# Tuning a nanobody against a ferredoxin domain protein

The target was a (2Fe-2S) ferredoxin domain-containing protein from Eubacteriales.

Target sequence: MEDLKVAVCVCTECVMKGAMDIIESIESLNDVKDVLELSRGIYIETVKCIGEARHGMKSPIVSVGDVVIEKANTETVMAQILEMTK

Starting nanobody: EVQLVESGGGLVQPGGSLRLSCAASGRLSDPTTMAWYRQAPGKGRELVAGILPADITYYADSVKGRFTISRDNAKNTLYLQMNSLRPEDTAVYYCAAKPGRSFLLDYGGEPAYKYWGQGTLVTVSS

Here is the predicted structure of the unmutated complex.
Amino acid sequence: MEDLKVAVCVCTECVMKGAMDIIESIESLNDVKDVLELSRGIYIETVKCIGEARHGMKSPIVSVGDVVIEKANTETVMAQILEMTK
Amino acid sequence: EVQLVESGGGLVQPGGSLRLSCAASGRLSDPTTMAWYRQAPGKGRELVAGILPADITYYADSVKGRFTISRDNAKNTLYLQMNSLRPEDTAVYYCAAKPGRSFLLDYGGEPAYKYWGQGTLVTVSS
């Protein structure tokens, strides 16, 4: 409960559309959490695709806590994390 | 195989301004976090400012409102605009860059930057 859970889909299509860049950006943010005065640490979890179908139109998919971000990118994910770690 | 070279240091009076540059040679991974650190004689190295992917910036409390970090990705160059300089800002200023990657299953927590420049001296004195 102390860390904010961020789940990043690492299926092939999500990786090709930037999931690894998203993961690395979150790690960089977590490295400086104290300087940014984030209220919590960030726990990154990698997951396979949710559901049975490819989610190509929605890739990459990232969840930040309970918030699901479709067509995720570094900017949208980082903004959501900062919102939830005020 | 990234080399970082700082420039722009010098002697300036209190209240003055300087702009530091850090040219990166070689390939930095995208996304890349970069930062400026400084070290005064007899003291430890301390954070000044950093810039994350998506250009999210952060600053040590001692420089907030006076210093601005920025970068030009086309020129592979990091900048630090230092305004309202004080004698306590006197230090060697270092550019640092992280490779930006850790393993998927690991909780990233390594604070150390992988690449460092040689430093540029800033002296603030009347």

The site was mostly helical, with acidic target residues (D21, E24, E27, D31) alongside hydrophobic ones (L29, V32, V35, L36, M78, L82). The nanobody's CDR2 loop covered the hydrophobic patch, CDR1 hydrogen-bonded to target S28, and CDR3 formed salt bridges with target E24 and D31.

Every structure and outcome here was computed, and none was measured. Numbering runs sequentially along each chain rather than by an antibody scheme. Each candidate was built from and compared with the baseline, the best design so far.

## 1. F103→S and Y107→F

Neither of these CDR3 aromatics had a steady contact with the target. With both substituted, the predicted interface became weaker. The candidate could not be placed confidently on the target, and the contacts did not explain why.

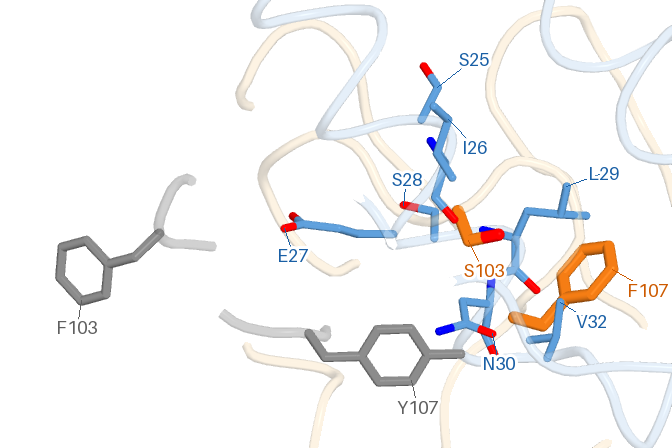
F103→S and Y107→F laid onto the baseline pose, with old side chains gray, new ones orange, and target residues, including E27 and S28, blue. These views use one predicted model apiece and draw its polar contacts as dashes; some don't hold up in repeat predictions, and the text doesn't count them.

## 2. L52→F and P53→L

In CDR2, L52 rested against target S28, L29 and V32, and P53 against target S25. In a word, the prediction was worse. No reliable pose emerged, perhaps because larger side chains crowded the helix or the loop needed proline's rigidity.

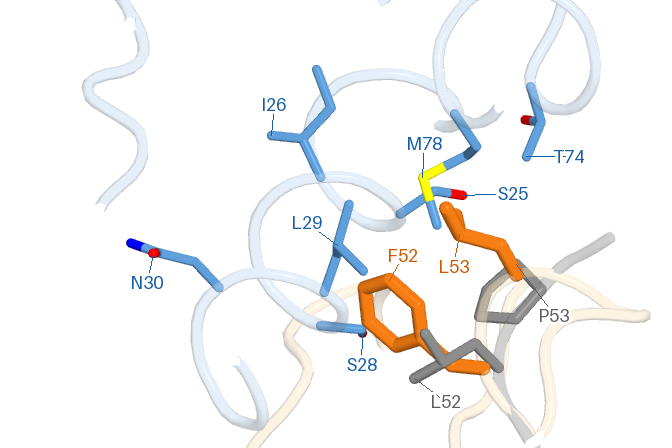
L52→F and P53→L laid onto the baseline pose, near target S25, S28 and L29.

## 3. L104→V and G109→A

In CDR3, L104 grazed target M20, while G109 had no lasting contact. The computed verdict was a loss. The nanobody's placement became uncertain, which such sparse contacts could not account for.

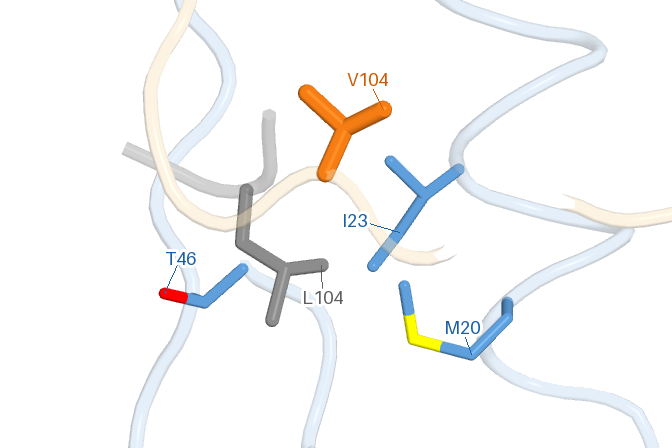
L104→V beside target M20, I23 and T46.

## 4. Y58→V and F103→R

CDR2's Y58 lay across target V32, V35 and L36, whereas F103 in CDR3 had no regular partner. The substitutions were predicted to destabilize the complex. The pose was unresolved; valine may have been too short to cover the patch as the ring had, though F103→R could also have contributed.

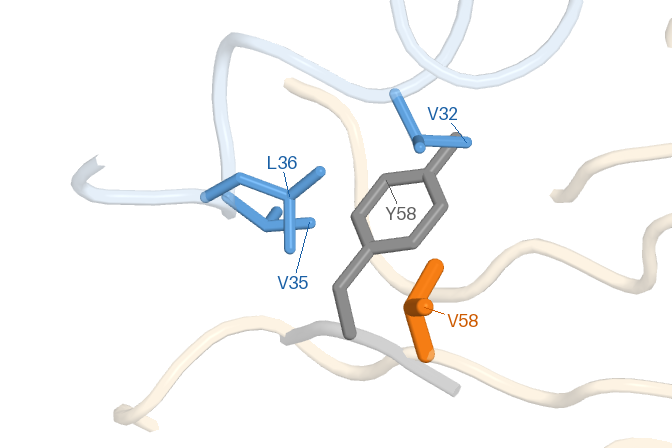
Y58→V beside target V32, V35 and L36.

## 5. R101→Y and Y107→Q

Of these CDR3 residues, only R101 held a steady contact, a salt bridge with target E24. The modelled interface weakened. No dependable pose remained, plausibly because neutral tyrosine could not replace arginine's attraction to the acid.

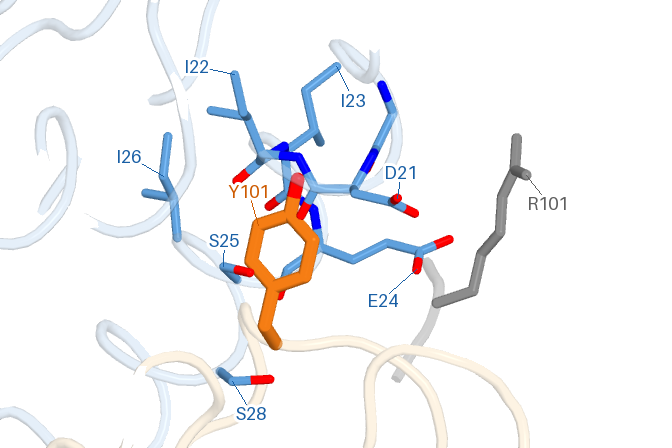
R101→Y laid onto the baseline pose, near target D21, E24 and S25.

## 6. Y59→L and Y107→E

CDR2's Y59 brushed target V35, and CDR3's Y107 touched nothing consistently. The prediction came out worse, with no convincing placement. Extra negative charge might have been unwelcome near an acidic target, but that substitution was not tested alone.

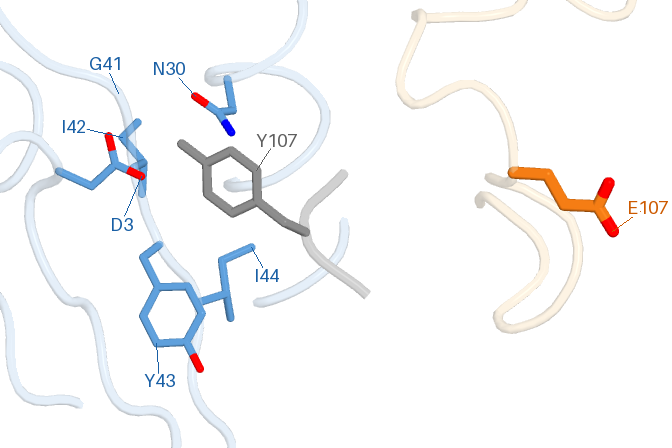
Y107→E laid onto the baseline pose, near target D3, N30 and Y43.

## 7. Y107→V and E110→D

Both residues sat in CDR3 without a persistent target partner. The predicted verdict was a loss. The binding geometry became unclear, for no reason evident in the contacts.

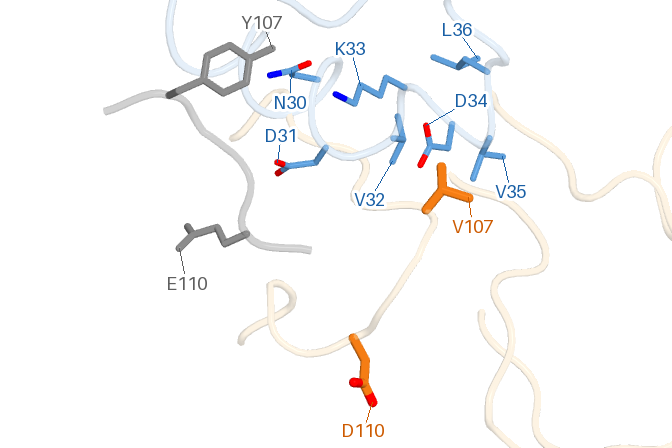
Y107→V and E110→D laid onto the baseline pose, near target N30 through L36.

## 8. L104→Q and Y107→T

Between them, these CDR3 residues offered only L104's light touch on target M20. The complex's predicted stability was about unchanged, and the starting design remained the baseline. Q104 made no steady contact, and T107 just reached target D31. Evidently neither original side chain was indispensable.

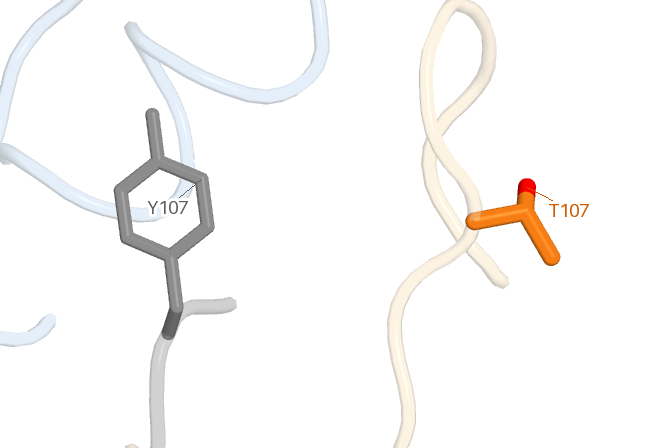
Y107→T, with the baseline laid onto the candidate's pose and no target residue close enough to draw.

## 9. P31→A and L52→R

CDR1's P31 had no stable contact, while CDR2's L52 nestled against target S28, L29 and V32. The interface was predicted to weaken, and no trustworthy pose was found. Burying arginine's charge among hydrophobic side chains was a likely cost, although losing the proline may also have mattered.

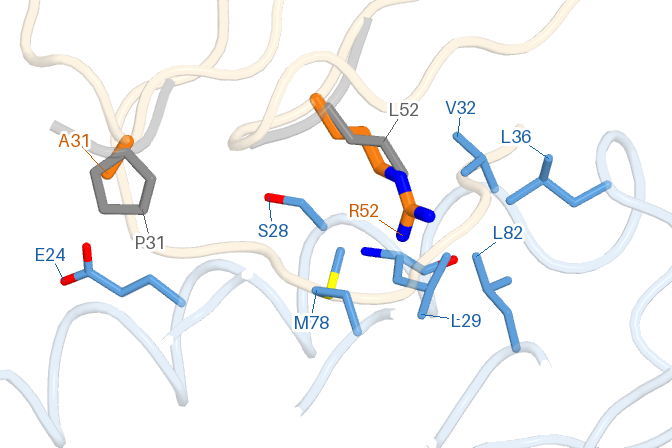
P31→A and L52→R laid onto the baseline pose, near target S28, L29 and V32.

## 10. T33→R and G100→R

T33 in CDR1 hydrogen-bonded to target S28, and G100 in CDR3 skimmed target E24. The prediction was far better, and this candidate became the baseline.

The pose shifted. R33 leaned on target S28 and formed a salt bridge with target D31, while R100 lay against target D21 and paired with its charge. The nanobody's A54 also gained contact with target M78, and its R101 a backbone hydrogen bond to target E24. Long, positive side chains probably suited this row of acids, though neither arginine could be credited alone.

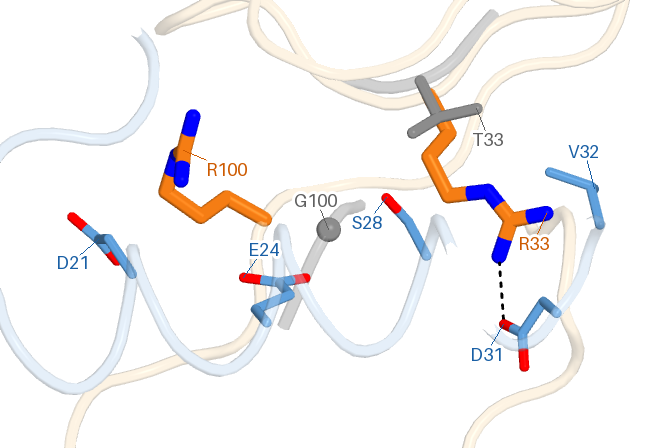
T33→R and G100→R near target D21, E24, S28 and D31, with the earlier binder laid onto the candidate's pose.

## 11. A54→S and Y58→F

In CDR2, A54 now sat against target E75 and M78, and Y58 covered target V32, V35 and L36. The computed verdict was a large loss, without a reliable pose. One substitution added a hydroxyl and the other removed one, so either a polar group beside methionine or the loss of tyrosine's polar tip could have been responsible.

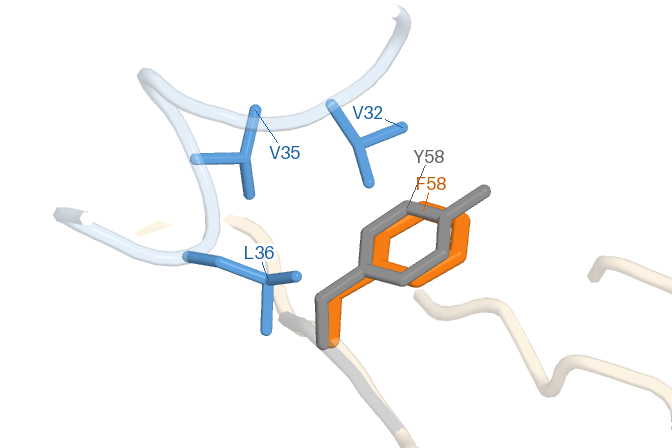
Y58→F laid onto the baseline pose, beside target V32, V35 and L36.

## 12. T32→S and A54→S

CDR1's T32 lacked a steady contact, while CDR2's A54 met target E75 and M78. The pair was predicted to destabilize the complex severely, leaving its geometry uncertain. Two large losses now shared A54→S, suggesting that this spot preferred a nonpolar side chain, though neither candidate isolated it.

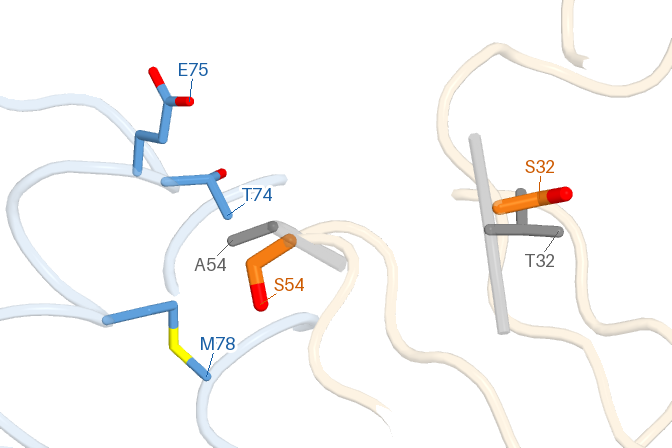
T32→S and A54→S, with target T74, E75 and M78.

## 13. R33→N and L52→Y

CDR1's R33 touched target S28 and bridged to target D31, and CDR2's L52 pressed on target S28 and L29. The modelled interface became far weaker, with no clear placement. Asparagine lacked the charge for a salt bridge, and tyrosine may have been too bulky, as phenylalanine and arginine may have been at position 52.

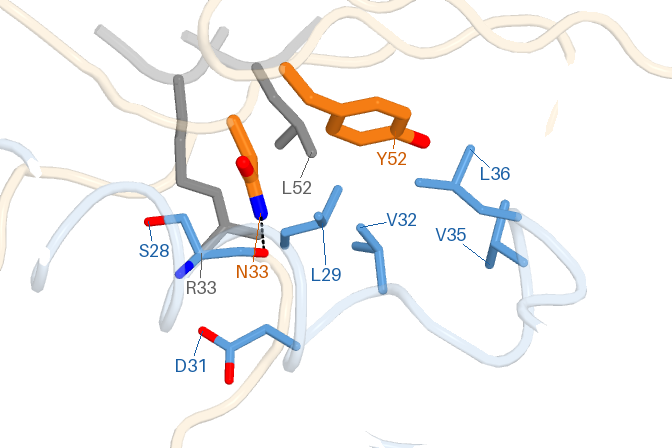
R33→N and L52→Y near target S28, L29, D31 and V32.

## 14. S102→R and Y113→E

Neither CDR3 residue engaged the target consistently. In a word, the prediction was better, and both substitutions joined the baseline.

R102 formed a salt bridge with target D21, while E113 found no steady partner. The nanobody's R101 regained its bridge to target E24, and its R33 stopped resting on target S28. The added charge pairing was the likeliest explanation, although an indirect effect of E113 remained possible.

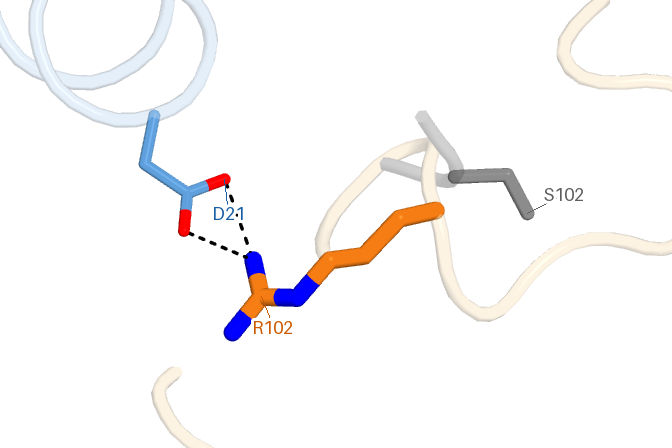
S102→R beside target D21.

## 15. R33→T and Y58→G

R33 in CDR1 paired with target D31, and Y58 in CDR2 spanned target V32, V35 and L36. The predicted verdict was a loss.

T33 touched and hydrogen-bonded to target D31, but G58 scarcely reached target V35 and L36. Nanobody I56 lost target L36, and R102 lost its bridge to target D21. New contacts from nanobody L47, K64 and K98, to target V32, E37 and D31 respectively, apparently could not make up for the missing ring and charge.

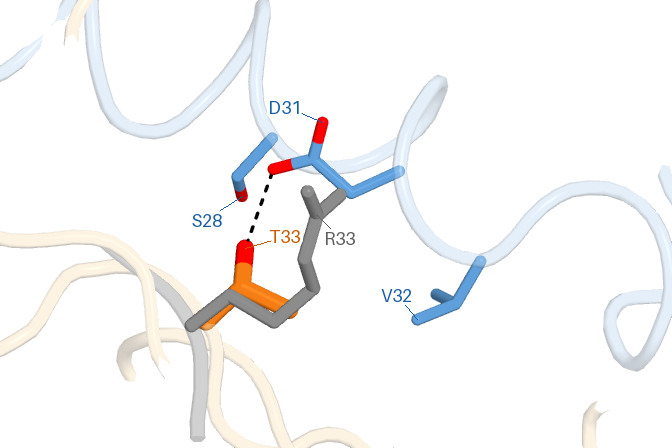
R33→T beside target S28, D31 and V32.

## 16. T32→A and I56→Y

In this baseline, CDR1's T32 touched target E24 and made a backbone hydrogen bond to target S28. CDR2's I56 fitted against target L36, M78 and L82. The substitutions were predicted to destabilize the complex greatly.

A32 preserved both contacts. Y56 kept target M78 and L82 but lost L36, and the bridge from R102 to target D21 disappeared. This pointed to tyrosine fitting the hydrophobic patch less well than isoleucine.

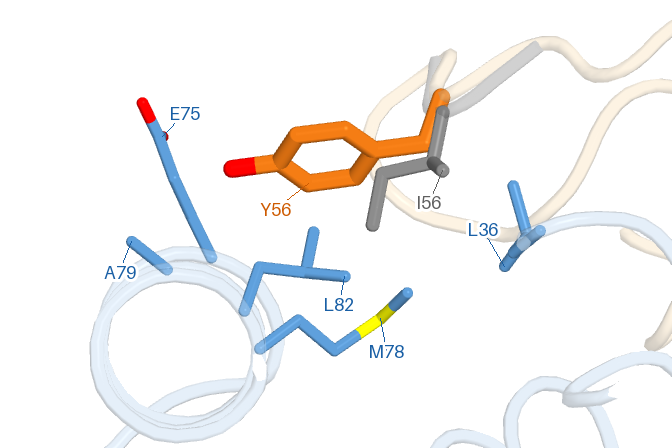
I56→Y near target L36, M78 and L82.

## 17. K98→R and R100→T

In CDR3, K98 bridged to target D31. R100 now lay along target D21, hydrogen-bonded to its backbone and to target S25, and formed a salt bridge with target E24. The predicted interface became weaker.

R98 kept its bridge, whereas T100 merely grazed target E24. Losing arginine's reach and charge at position 100 was the probable cause.

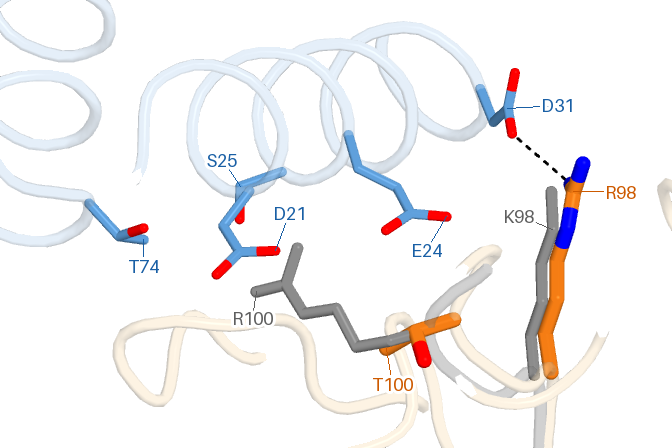
K98→R and R100→T near target D21, E24, S25 and D31.

## The resulting design

Candidate 14 was the best overall, carrying T33→R, G100→R, S102→R and Y113→E. It was predicted to be far better than the start, with moderate confidence in its modelled interface.

Final nanobody: EVQLVESGGGLVQPGGSLRLSCAASGRLSDPTRMAWYRQAPGKGRELVAGILPADITYYADSVKGRFTISRDNAKNTLYLQMNSLRPEDTAVYYCAAKPRRRFLLDYGGEPAEKYWGQGTLVTVSS

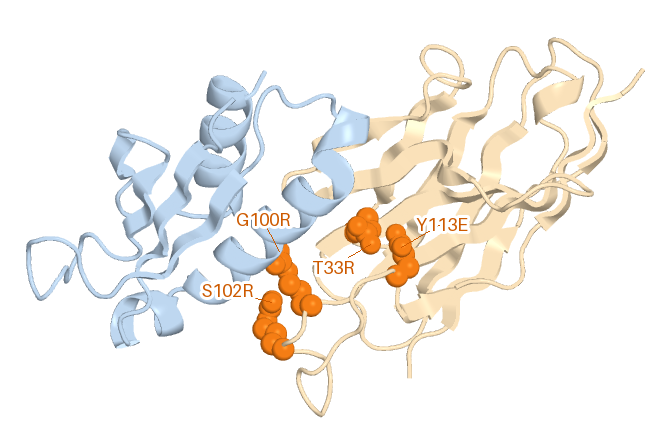
The final complex, with the target pale blue, the nanobody pale orange, and side chains that differ from the start as orange spheres.

## What this target wants from a binder

The predictions favored long, positive side chains facing the target's acids. Nanobody R33 and K98 paired with target D31, R100 with target E24, R101 with target E24 and E27, and R102 with target D21.

They also favored keeping CDR2's original fit: leucine at 52, isoleucine at 56 and tyrosine at 58 over the hydrophobic patch, with compact P53 and A54 alongside.

The changes they argued against were extra bulk or charge at nanobody position 52, a polar group at 54, a large ring at 56, a small residue at 58, and neutral replacements for the arginines at 33, 100 and 101. Since substitutions always came in pairs, each of these single-position preferences remains an inference.